# Side Chains at a Loop Surface: Substitutions in a Small Helical Binder

The target is a TCTP domain-containing protein from the red alga *Rhodosorus marinus*, and the sequence shown may be only one domain of it. TCTP proteins are widely conserved among eukaryotes.

Target sequence: MIIYKDRFTGDEVLSDAMKQVRVEEDGLILVSESYNVSKGGEDFGFENNDEEGGDLADAAEQVNIVVDSFQLVQTSMDKKSFQGYIKIYLKKVKAELEKSNPDRVEPFMTGMKAWVPKMLKEFSEYDFYMGRSCDGDAGYVYAKFGEGASYPTFYMIKDGLLEEKV

The binder is a minibinder of 74 residues.

Starting design: SEGFWDIAERYARGDPNAALLVRRMRERAREIERAGDREALRRYRERNFGILRQDLKDKLSERDAEAMLAHINQ

In silico complex, binder last:
């Protein structure tokens, strides 16, 4: 199993055990699908005609599996603040890549120059999450619903993450 | 007197997400403070001030915003 951690805080933000985890944009963007679960467990189709199981109607509280598993915290972001943030963040990631993985620098910078404008065209469709540390200088986890989707898709800048095999 | 986090908590009251956010930020700040890195603590508070101005349901009063800024520089 791979745990993805924010390279600046060490916050765990995803694992490859989540739904349909993949890399898009030529290795630039880590993507995960999601779903909701009930607090207190999943219903795995064990059928029991015992009437006591029905008393959990008010326990229909649903949480997103990605948000809950990694203790993500939703935050607000306006477009102007994001443009300021992302400029600084990308410079920080570039500086780390120059030290640790120089061959990634050019693909990262080129890819981000293409991806950020695309994301900005859809900016209002994204929700923003911070990792457990709630550090505004670290990477955000971006969430957007695909057309007709019941659950959000999560996006992360992959070069801002470190991988831990467990 | 109210410190930086006391002001933030007062504004977060009644909003579960904002309360969670402030609680996590306060816990992280304590960790940084225990490590003794005063400049890291100042930077963390400064970053969080910007975030909180966007996330709190009620806008910070001018007085409370100035108080929070003053606390950052202590």
């Amino acid at each position: 199993m791979i745990i993805y951690k924010d390279r600046f805080t060490g916050d765990e933000v995803l694992s490859d055990a989540m739904k349909q985890v993949r890399v898009e944009e030529d290795g630039l963007i880590l993507v995960s699908e999601s779903y909701n679960v009930s607090k207190g467990g999943e219903d795995f189709g064990f059928e029991n005609n015992d009437e006591e199981g029905g008393d959990l109607a008010d326990a229909a509280e649903q949480v997103n599996i990605v948000v809950d598993s990694f203790q993500l915290v939703q935050t607000s972001m306006d477009k102007k603040s994001f443009q300021g943030y992302i400029k600084i963040y990308l410079k920080k990631v570039k500086a780390e890549l120059e030290k640790s993985n120089p061959d990634r620098v050019e693909p990262f910078m080129t890819g981000m120059k293409a991806w950020v404008p695309k994301m900005l065209k859809e900016f209002s469709e994204y929700d923003f999450y911070m990792g457990r540390s709630c550090d505004g200088d670290a990477g955000y986890v971006y969430a957007k619903f695909g057309e007709g989707a019941s659950y959000p898709t999560f996006y992360m800048i992959k070069d801002g993450l470190l991988e831990e095999k467990v | 007197s109210e410190g930086f986090w006391d002001i933030a908590e007062r504004y977060a009251r009644g909003d579960p997400n904002a309360a969670l956010l402030v609680r996590r930020m306060r816990e992280r700040a304590r960790e940084i403070e225990r490590a003794g890195d005063r400049e890291a603590l100042r930077r963390y508070r400064e970053r969080n001030f910007g975030i909180l101005r966007q996330d709190l349901k009620d806008k910070l009063s001018e007085r409370d915003a100035e108080a929070m800024l003053a606390h950052i520089n202590q």

All structures and all changes in binding described here are computed, not measured.

The starting design lays helices 2 and 3 against two stretches of target loop. One runs from Gln71 to Asp78, with Ser81 in a helix just beyond; the other runs from Met130 to Asp137, with Tyr140 nearby. From helix 2, Asn17 hydrogen-bonds to the backbone of target Gln74, Leu21 rests on Val73 and Cys134, and Arg24 and Met25 touch Cys134. From helix 3, Tyr44 hydrogen-bonds to the backbone of Ser133 and lies against Asp135, Arg47 forms salt bridges with Asp135 and Asp137, and Ile51 contacts Met130 and Gly136. Gln54 hydrogen-bonds to Ser81, and Asp55 to Thr75 and Ser76.

Each round changes the working design, meaning the best design so far. A substitution is carried forward only if it is predicted to improve on it.

## Round 1: R24I

Arg24, on binder helix 2, touches target Cys134 and sits close to Arg132, which carries the same positive charge. Isoleucine removes that charge and offers a branched, nonpolar side chain.

Versus the working design, R24I is predicted to bind far worse, and it is dropped. The model settles on no trustworthy placement, so there are no new contacts to read. Relieving the charge clash evidently does not pay for losing arginine, though the contacts do not say why.

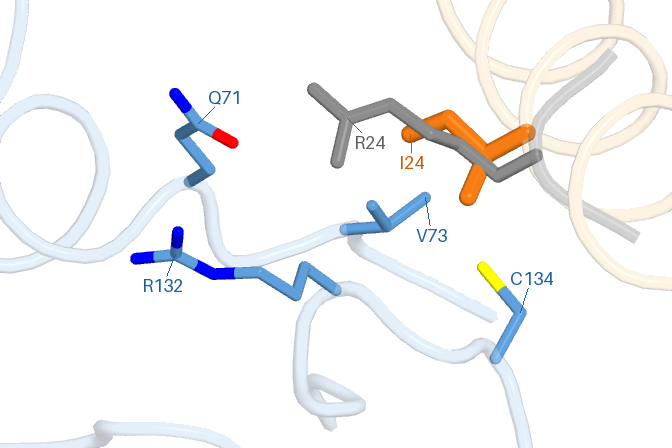
Close-up of R24I, with the old side chain in gray, the new one in orange and target residues Gln71, Val73, Arg132 and Cys134 in blue. The close-ups each come from a single predicted structure, whose polar contacts are dashed; some don't hold up in repeat predictions, and the text doesn't count them.

## Round 2: I51W

Ile51, on helix 3, makes nonpolar contact with target Met130 and Gly136. Tryptophan keeps the nonpolar character but is much larger and aromatic.

The I51W variant is predicted to lose a great deal of affinity for the target, so the working design stands. Again no reliable placement emerges. A likely reason is bulk: the space that suits isoleucine may not admit an indole ring.

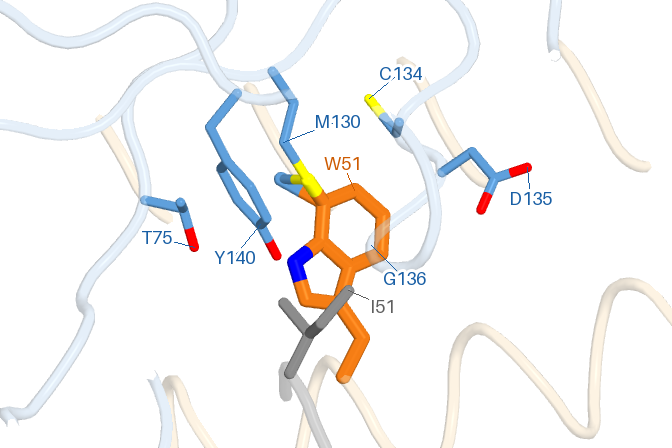
Close-up of I51W, with target residues including Met130, Asp135, Gly136 and Tyr140.

## Round 3: R24K

The same arginine now becomes lysine. The positive charge near target Arg132 stays, but the broad, flat end of arginine is replaced by a single amine.

Computationally, the binder carrying R24K binds very unfavorably compared with the working design, and it is not kept. The predicted placement is unreliable here too. Positive charge alone therefore seems not to be what this position supplies; the contacts leave the rest unexplained.

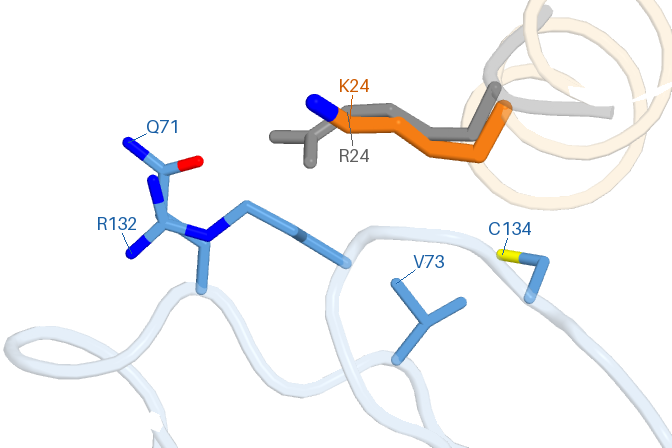
Close-up of R24K, with target residues Gln71, Val73, Arg132 and Cys134.

## Round 4: R24L

Leucine at position 24 is nonpolar like isoleucine, but branches further from the backbone. The arginine it replaces touches target Cys134.

Versus the working design, R24L is predicted to bind worse, and it is set aside. This time a placement can be read: Leu24 still rests on Cys134, while Ile51 loses its contact with Gly136. Keeping the local contact is not enough, and that distant loss may be part of the cost.

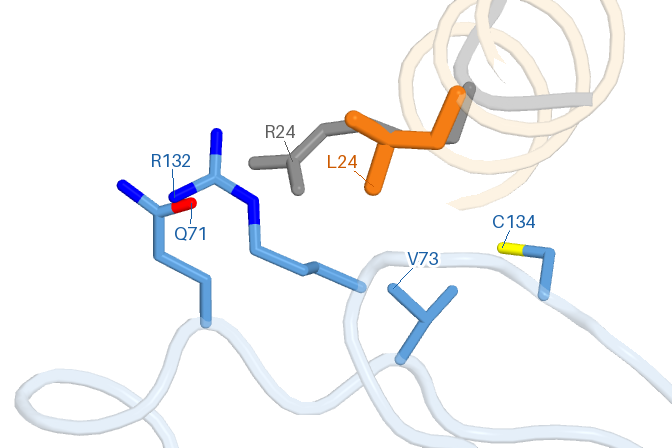
Close-up of R24L, with target residues Gln71, Val73, Arg132 and Cys134.

## Round 5: Q54A

Gln54, on helix 3, hydrogen-bonds to target Ser81. Alanine has only a methyl group to offer.

The Q54A variant is predicted to lose affinity for the target, and glutamine stays. Ala54 makes only marginal contact with Ser76. The likely reason is size: the small side chain gives up the hydrogen bond and puts little in its place.

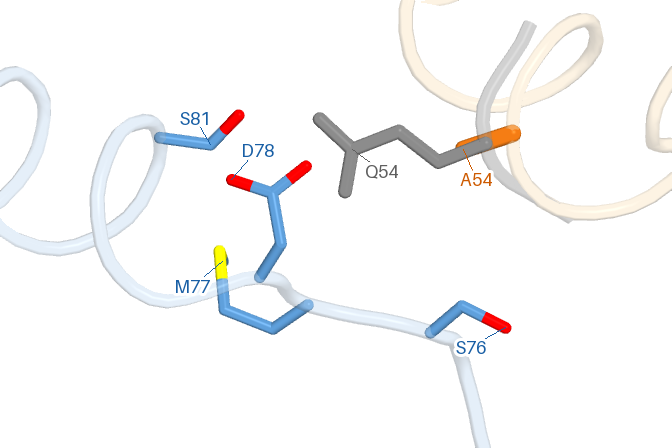
Close-up of Q54A, with target residues Ser76, Met77, Asp78 and Ser81.

## Round 6: D55N

Asp55, next along helix 3, hydrogen-bonds to target Thr75 and Ser76, including the backbone of Ser76. Asparagine has nearly the same shape but no negative charge.

Computationally, the binder carrying D55N binds favorably compared with the working design, and it becomes the new working design. Asn55 keeps those hydrogen bonds and also lies against Ser76. Elsewhere, Arg24 now touches Val73, and Asn48 hydrogen-bonds to the backbone of Cys134 and Gly136. A reasonable inference is that these neutral partners do not need a charged side chain.

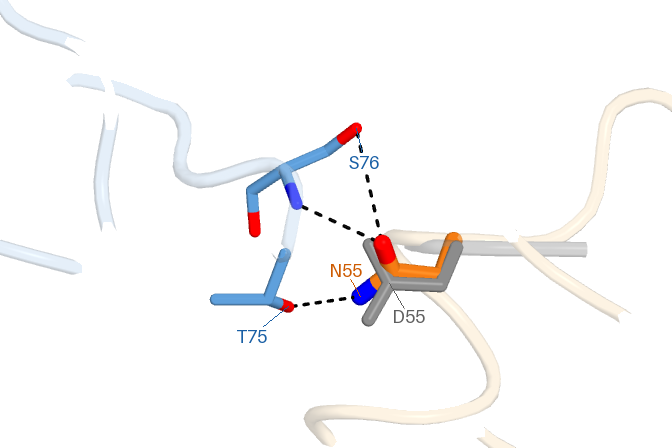
Close-up of D55N, with target residues Thr75 and Ser76.

## Round 7: Q54G

In the new working design, Gln54 hydrogen-bonds to the backbone of target Asp78. Glycine removes the side chain altogether.

Versus the working design, Q54G is predicted to bind worse, and it is not adopted. The binder's own backbone at position 54 now hydrogen-bonds to Ser76, but Asn48 loses its hydrogen bonds to Cys134 and Gly136. As with alanine, the likely problem is that too little side chain remains to meet the target.

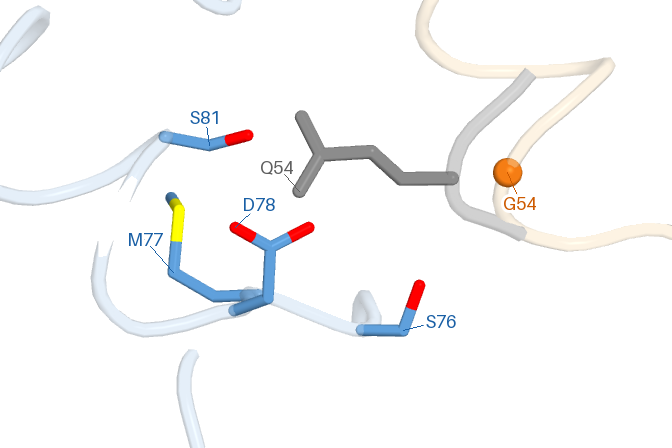
Close-up of Q54G, with target residues Ser76, Met77, Asp78 and Ser81.

## Round 8: Y44H

Tyr44, on helix 3, hydrogen-bonds to the backbone of target Ser133 and Cys134 and lies against Cys134 and Asp135. Histidine is also a ring, but a smaller and more polar one.

The Y44H variant is predicted to lose affinity for the target, so tyrosine remains. His44 only grazes Cys134, Asp135 and Asp137. Arg28 gains contact with Asp135 and Arg47 with Tyr85, but the Asn48 hydrogen bonds disappear. The smaller ring probably cannot cover the surface that tyrosine does.

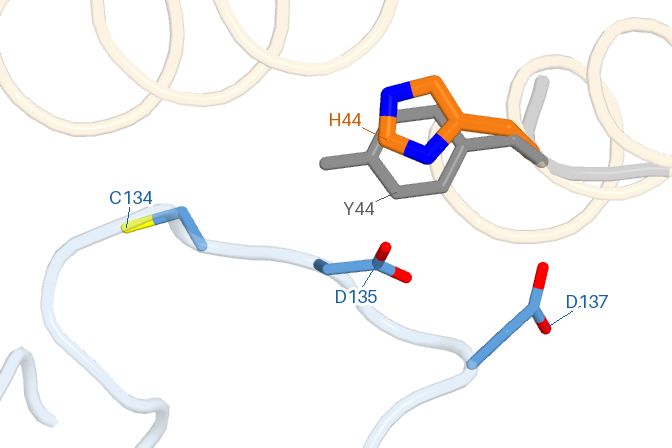
Close-up of Y44H, the old binder laid onto the new pose, with target residues Cys134, Asp135 and Asp137.

## Round 9: Q54Y

Position 54 is tried again, with tyrosine replacing the glutamine that bonds to the backbone of Asp78. The new side chain is large and aromatic, with a polar hydroxyl.

Computationally, the binder carrying Q54Y binds unfavorably compared with the working design, and it is discarded. Tyr54 hydrogen-bonds to Asp78 and rests on it, and the binder's backbone there bonds to Ser76. Local contact is plentiful, so the cost may lie elsewhere: Asn48 again loses its bonds to Cys134 and Gly136.

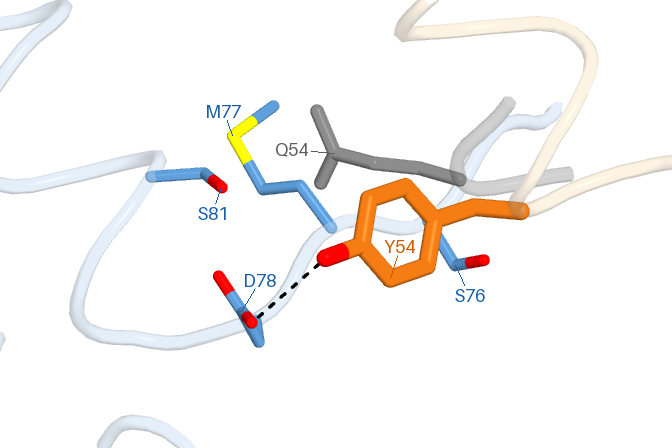
Close-up of Q54Y, with target residues Ser76, Met77, Asp78 and Ser81.

## Round 10: R28N

Arg28, on helix 2, lies against target Ser133. Asparagine is shorter and uncharged, yet can still hydrogen-bond.

Versus the working design, R28N is predicted to bind worse, and arginine is retained. Asn28 does gain hydrogen bonds to the backbone of Arg132 and Ser133 and still touches Ser133. However, Tyr44 loses its bond to Cys134, and Asn48 loses those to Cys134 and Gly136. The local gain seems not to cover these losses.

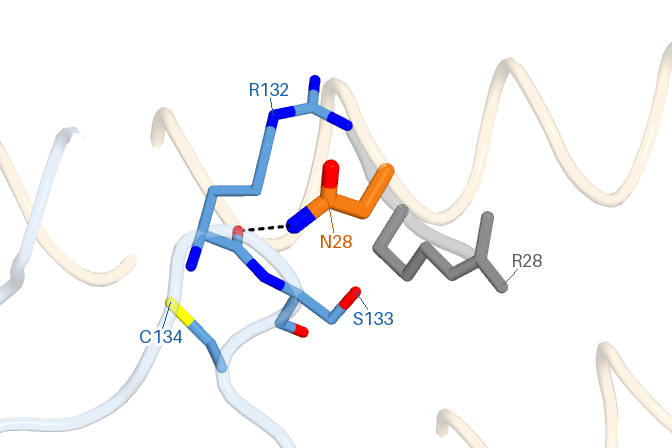
Close-up of R28N, with target residues Arg132, Ser133 and Cys134.

## Round 11: L21E

Leu21, on helix 2, rests on target Val73 and Cys134. Glutamate is of broadly similar length but negatively charged.

The L21E variant is predicted to lose a great deal of affinity for the target, and it goes no further. No dependable placement is found. The likely reason is polarity: a charged group is a poor match for nonpolar Val73.

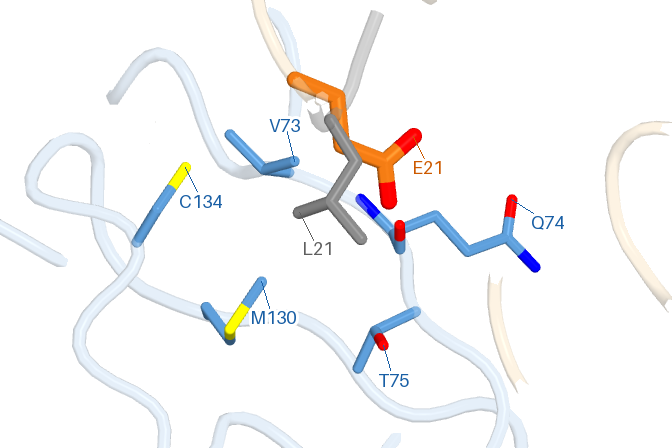
Close-up of L21E, with target residues including Val73, Met130 and Cys134.

## Round 12: N48W

Asn48, on helix 3, hydrogen-bonds to the backbone of target Cys134 and Gly136. Tryptophan exchanges a small polar side chain for a large aromatic one.

Computationally, the binder carrying N48W binds very unfavorably compared with the working design, which is left unchanged. The model offers no placement worth trusting. Tryptophan probably has too much bulk for a place where a compact polar group fits.

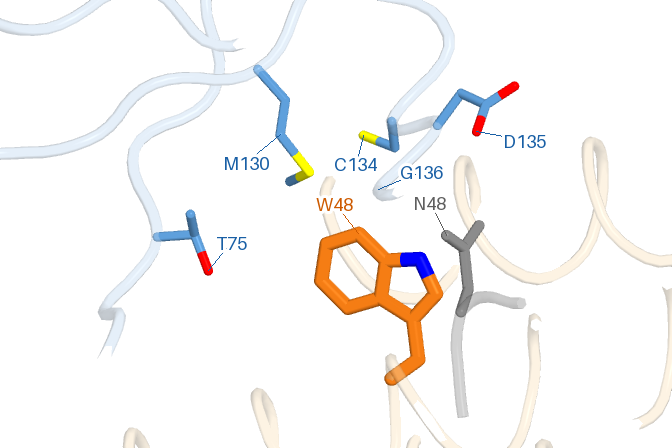
Close-up of N48W, with target residues including Met130, Cys134, Asp135 and Gly136.

## Round 13: L21V

Leu21 is revisited with valine, which is still nonpolar but slightly smaller. The contacts at stake are again target Val73 and Cys134.

Versus the working design, L21V is predicted to bind far worse, and leucine stays. The placement is once more unreliable. Valine's shorter reach may matter, but so large an effect from so modest a change is not explained by the contacts.

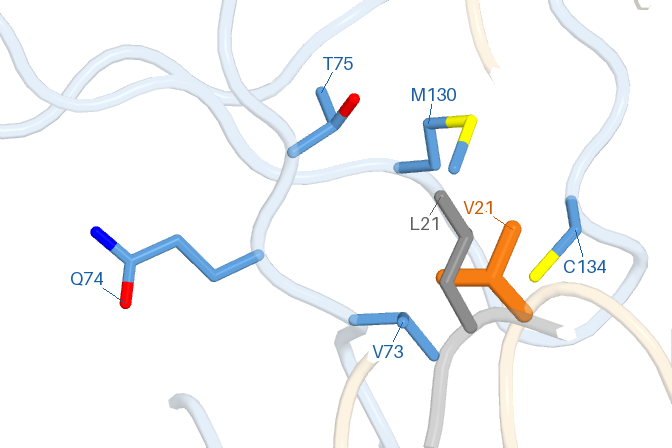
Close-up of L21V, with target residues including Val73, Met130 and Cys134.

## Round 14: R47H

Arg47, on helix 3, lies against target Asp137 in the working design. Histidine is shorter, aromatic and less strongly basic.

The R47H variant is predicted to keep roughly the affinity of the working design, and without an improvement it is not carried forward. The binder is placed differently on the target: His47 now hydrogen-bonds to Thr75, Tyr140 and the backbone of Ser76, and touches Met130. Because the whole placement changes, this round says little about histidine in arginine's original surroundings.

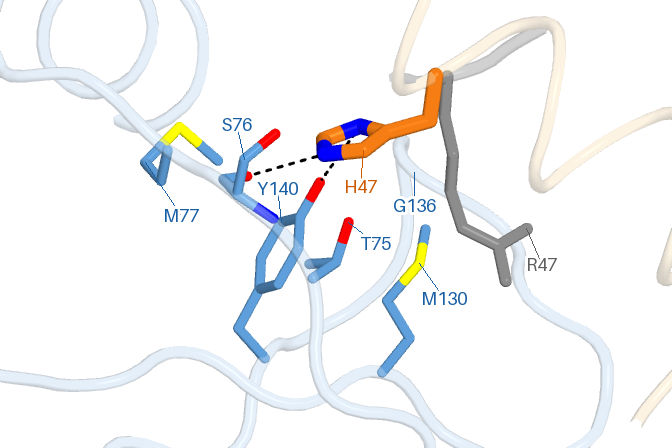
Close-up of R47H, the old binder laid onto the new pose, with target residues including Thr75, Ser76, Met130 and Tyr140.

## Round 15: L21I

Isoleucine has the same number of atoms as leucine and is equally nonpolar, but branches closer to the backbone. Leu21 still rests on target Val73 and Cys134.

Computationally, the binder carrying L21I binds comparably to the working design, so leucine is kept. Ile21 holds on to Val73 but loses Cys134, and Asn48 loses its hydrogen bond to Cys134. Matching leucine's size and nonpolar character probably preserves most of what matters here.

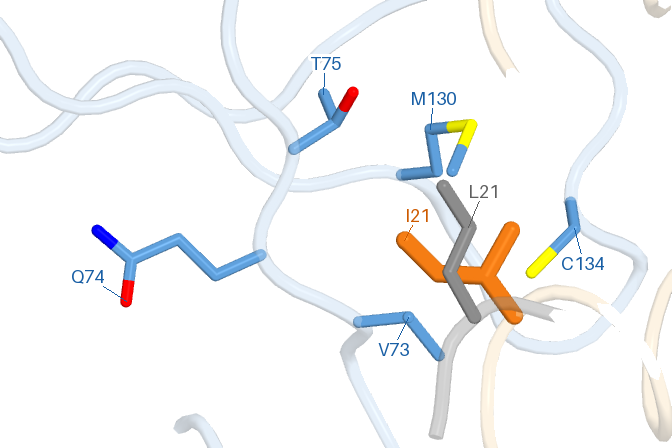
Close-up of L21I, with target residues including Val73, Met130 and Cys134.

## Round 16: Q54I

Gln54, which hydrogen-bonds to the backbone of target Asp78, is now replaced by isoleucine. This gives up the side chain's hydrogen bonding for a mid-sized nonpolar group.

Versus the working design, Q54I is predicted to bind far better, and it is carried forward. Ile54 rests on Ser76 and Met77, and Met25 gains contact with Met130. Some contacts are lost: Arg24 with Cys134, Ile51 with Met130 and Asn55 with Thr75. The likely reason for the gain is that a nonpolar side chain of this size suits Met77.

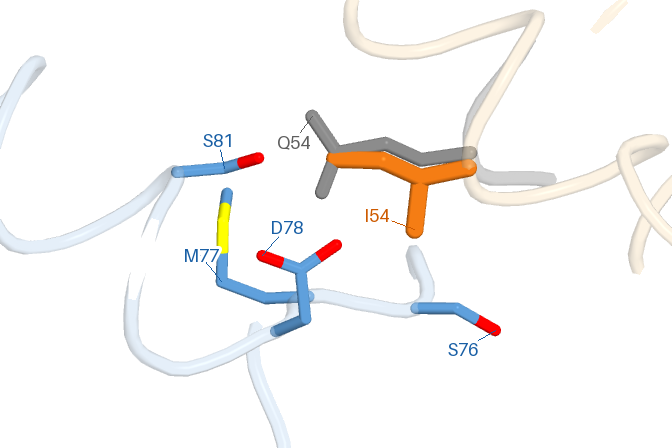
Close-up of Q54I, with target residues Ser76, Met77, Asp78 and Ser81.

## The Final Design

The best design overall is the one carrying D55N + Q54I, predicted to bind far better than the starting design.

Final design: SEGFWDIAERYARGDPNAALLVRRMRERAREIERAGDREALRRYRERNFGILRINLKDKLSERDAEAMLAHINQ

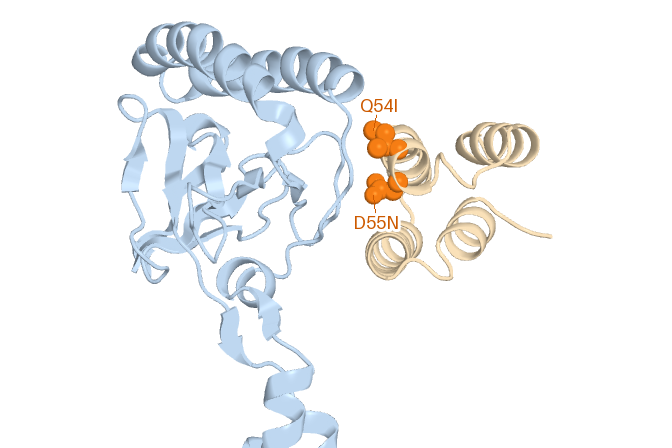
The whole final complex, with the target in pale blue, the binder in pale orange and the side chains that differ from the start as orange spheres.

## What This Target Wants from a Binder

The predictions favor a nonpolar side chain at position 21, facing target Val73. Leucine and isoleucine serve about equally, while valine and glutamate do badly. Position 54, beside Ser76 and Met77, favors isoleucine; alanine and glycine offer too little, and tyrosine's extra contacts do not rescue it.

Position 55 favors a neutral hydrogen-bonding side chain, asparagine, facing Thr75 and Ser76. Position 48 favors asparagine, which reaches the backbone of Cys134 and Gly136; only tryptophan was tried against it, so the advice is simply to avoid great bulk. The same caution applies to Ile51.

Arginine is favored at position 24 over isoleucine, leucine and lysine. In the final model it hydrogen-bonds to the backbone of Gln71, which may be part of its value. Tyr44 and Arg28, near Ser133, are each predicted to be better than the one alternative tried. Arg47 forms salt bridges with Asp135 and Asp137 in the final model, but its importance remains open, since histidine there came with a different placement.

The broader lesson is to judge a substitution by the whole interface. A new side chain can gain contacts of its own and still be predicted to weaken binding, as Q54Y and R28N show.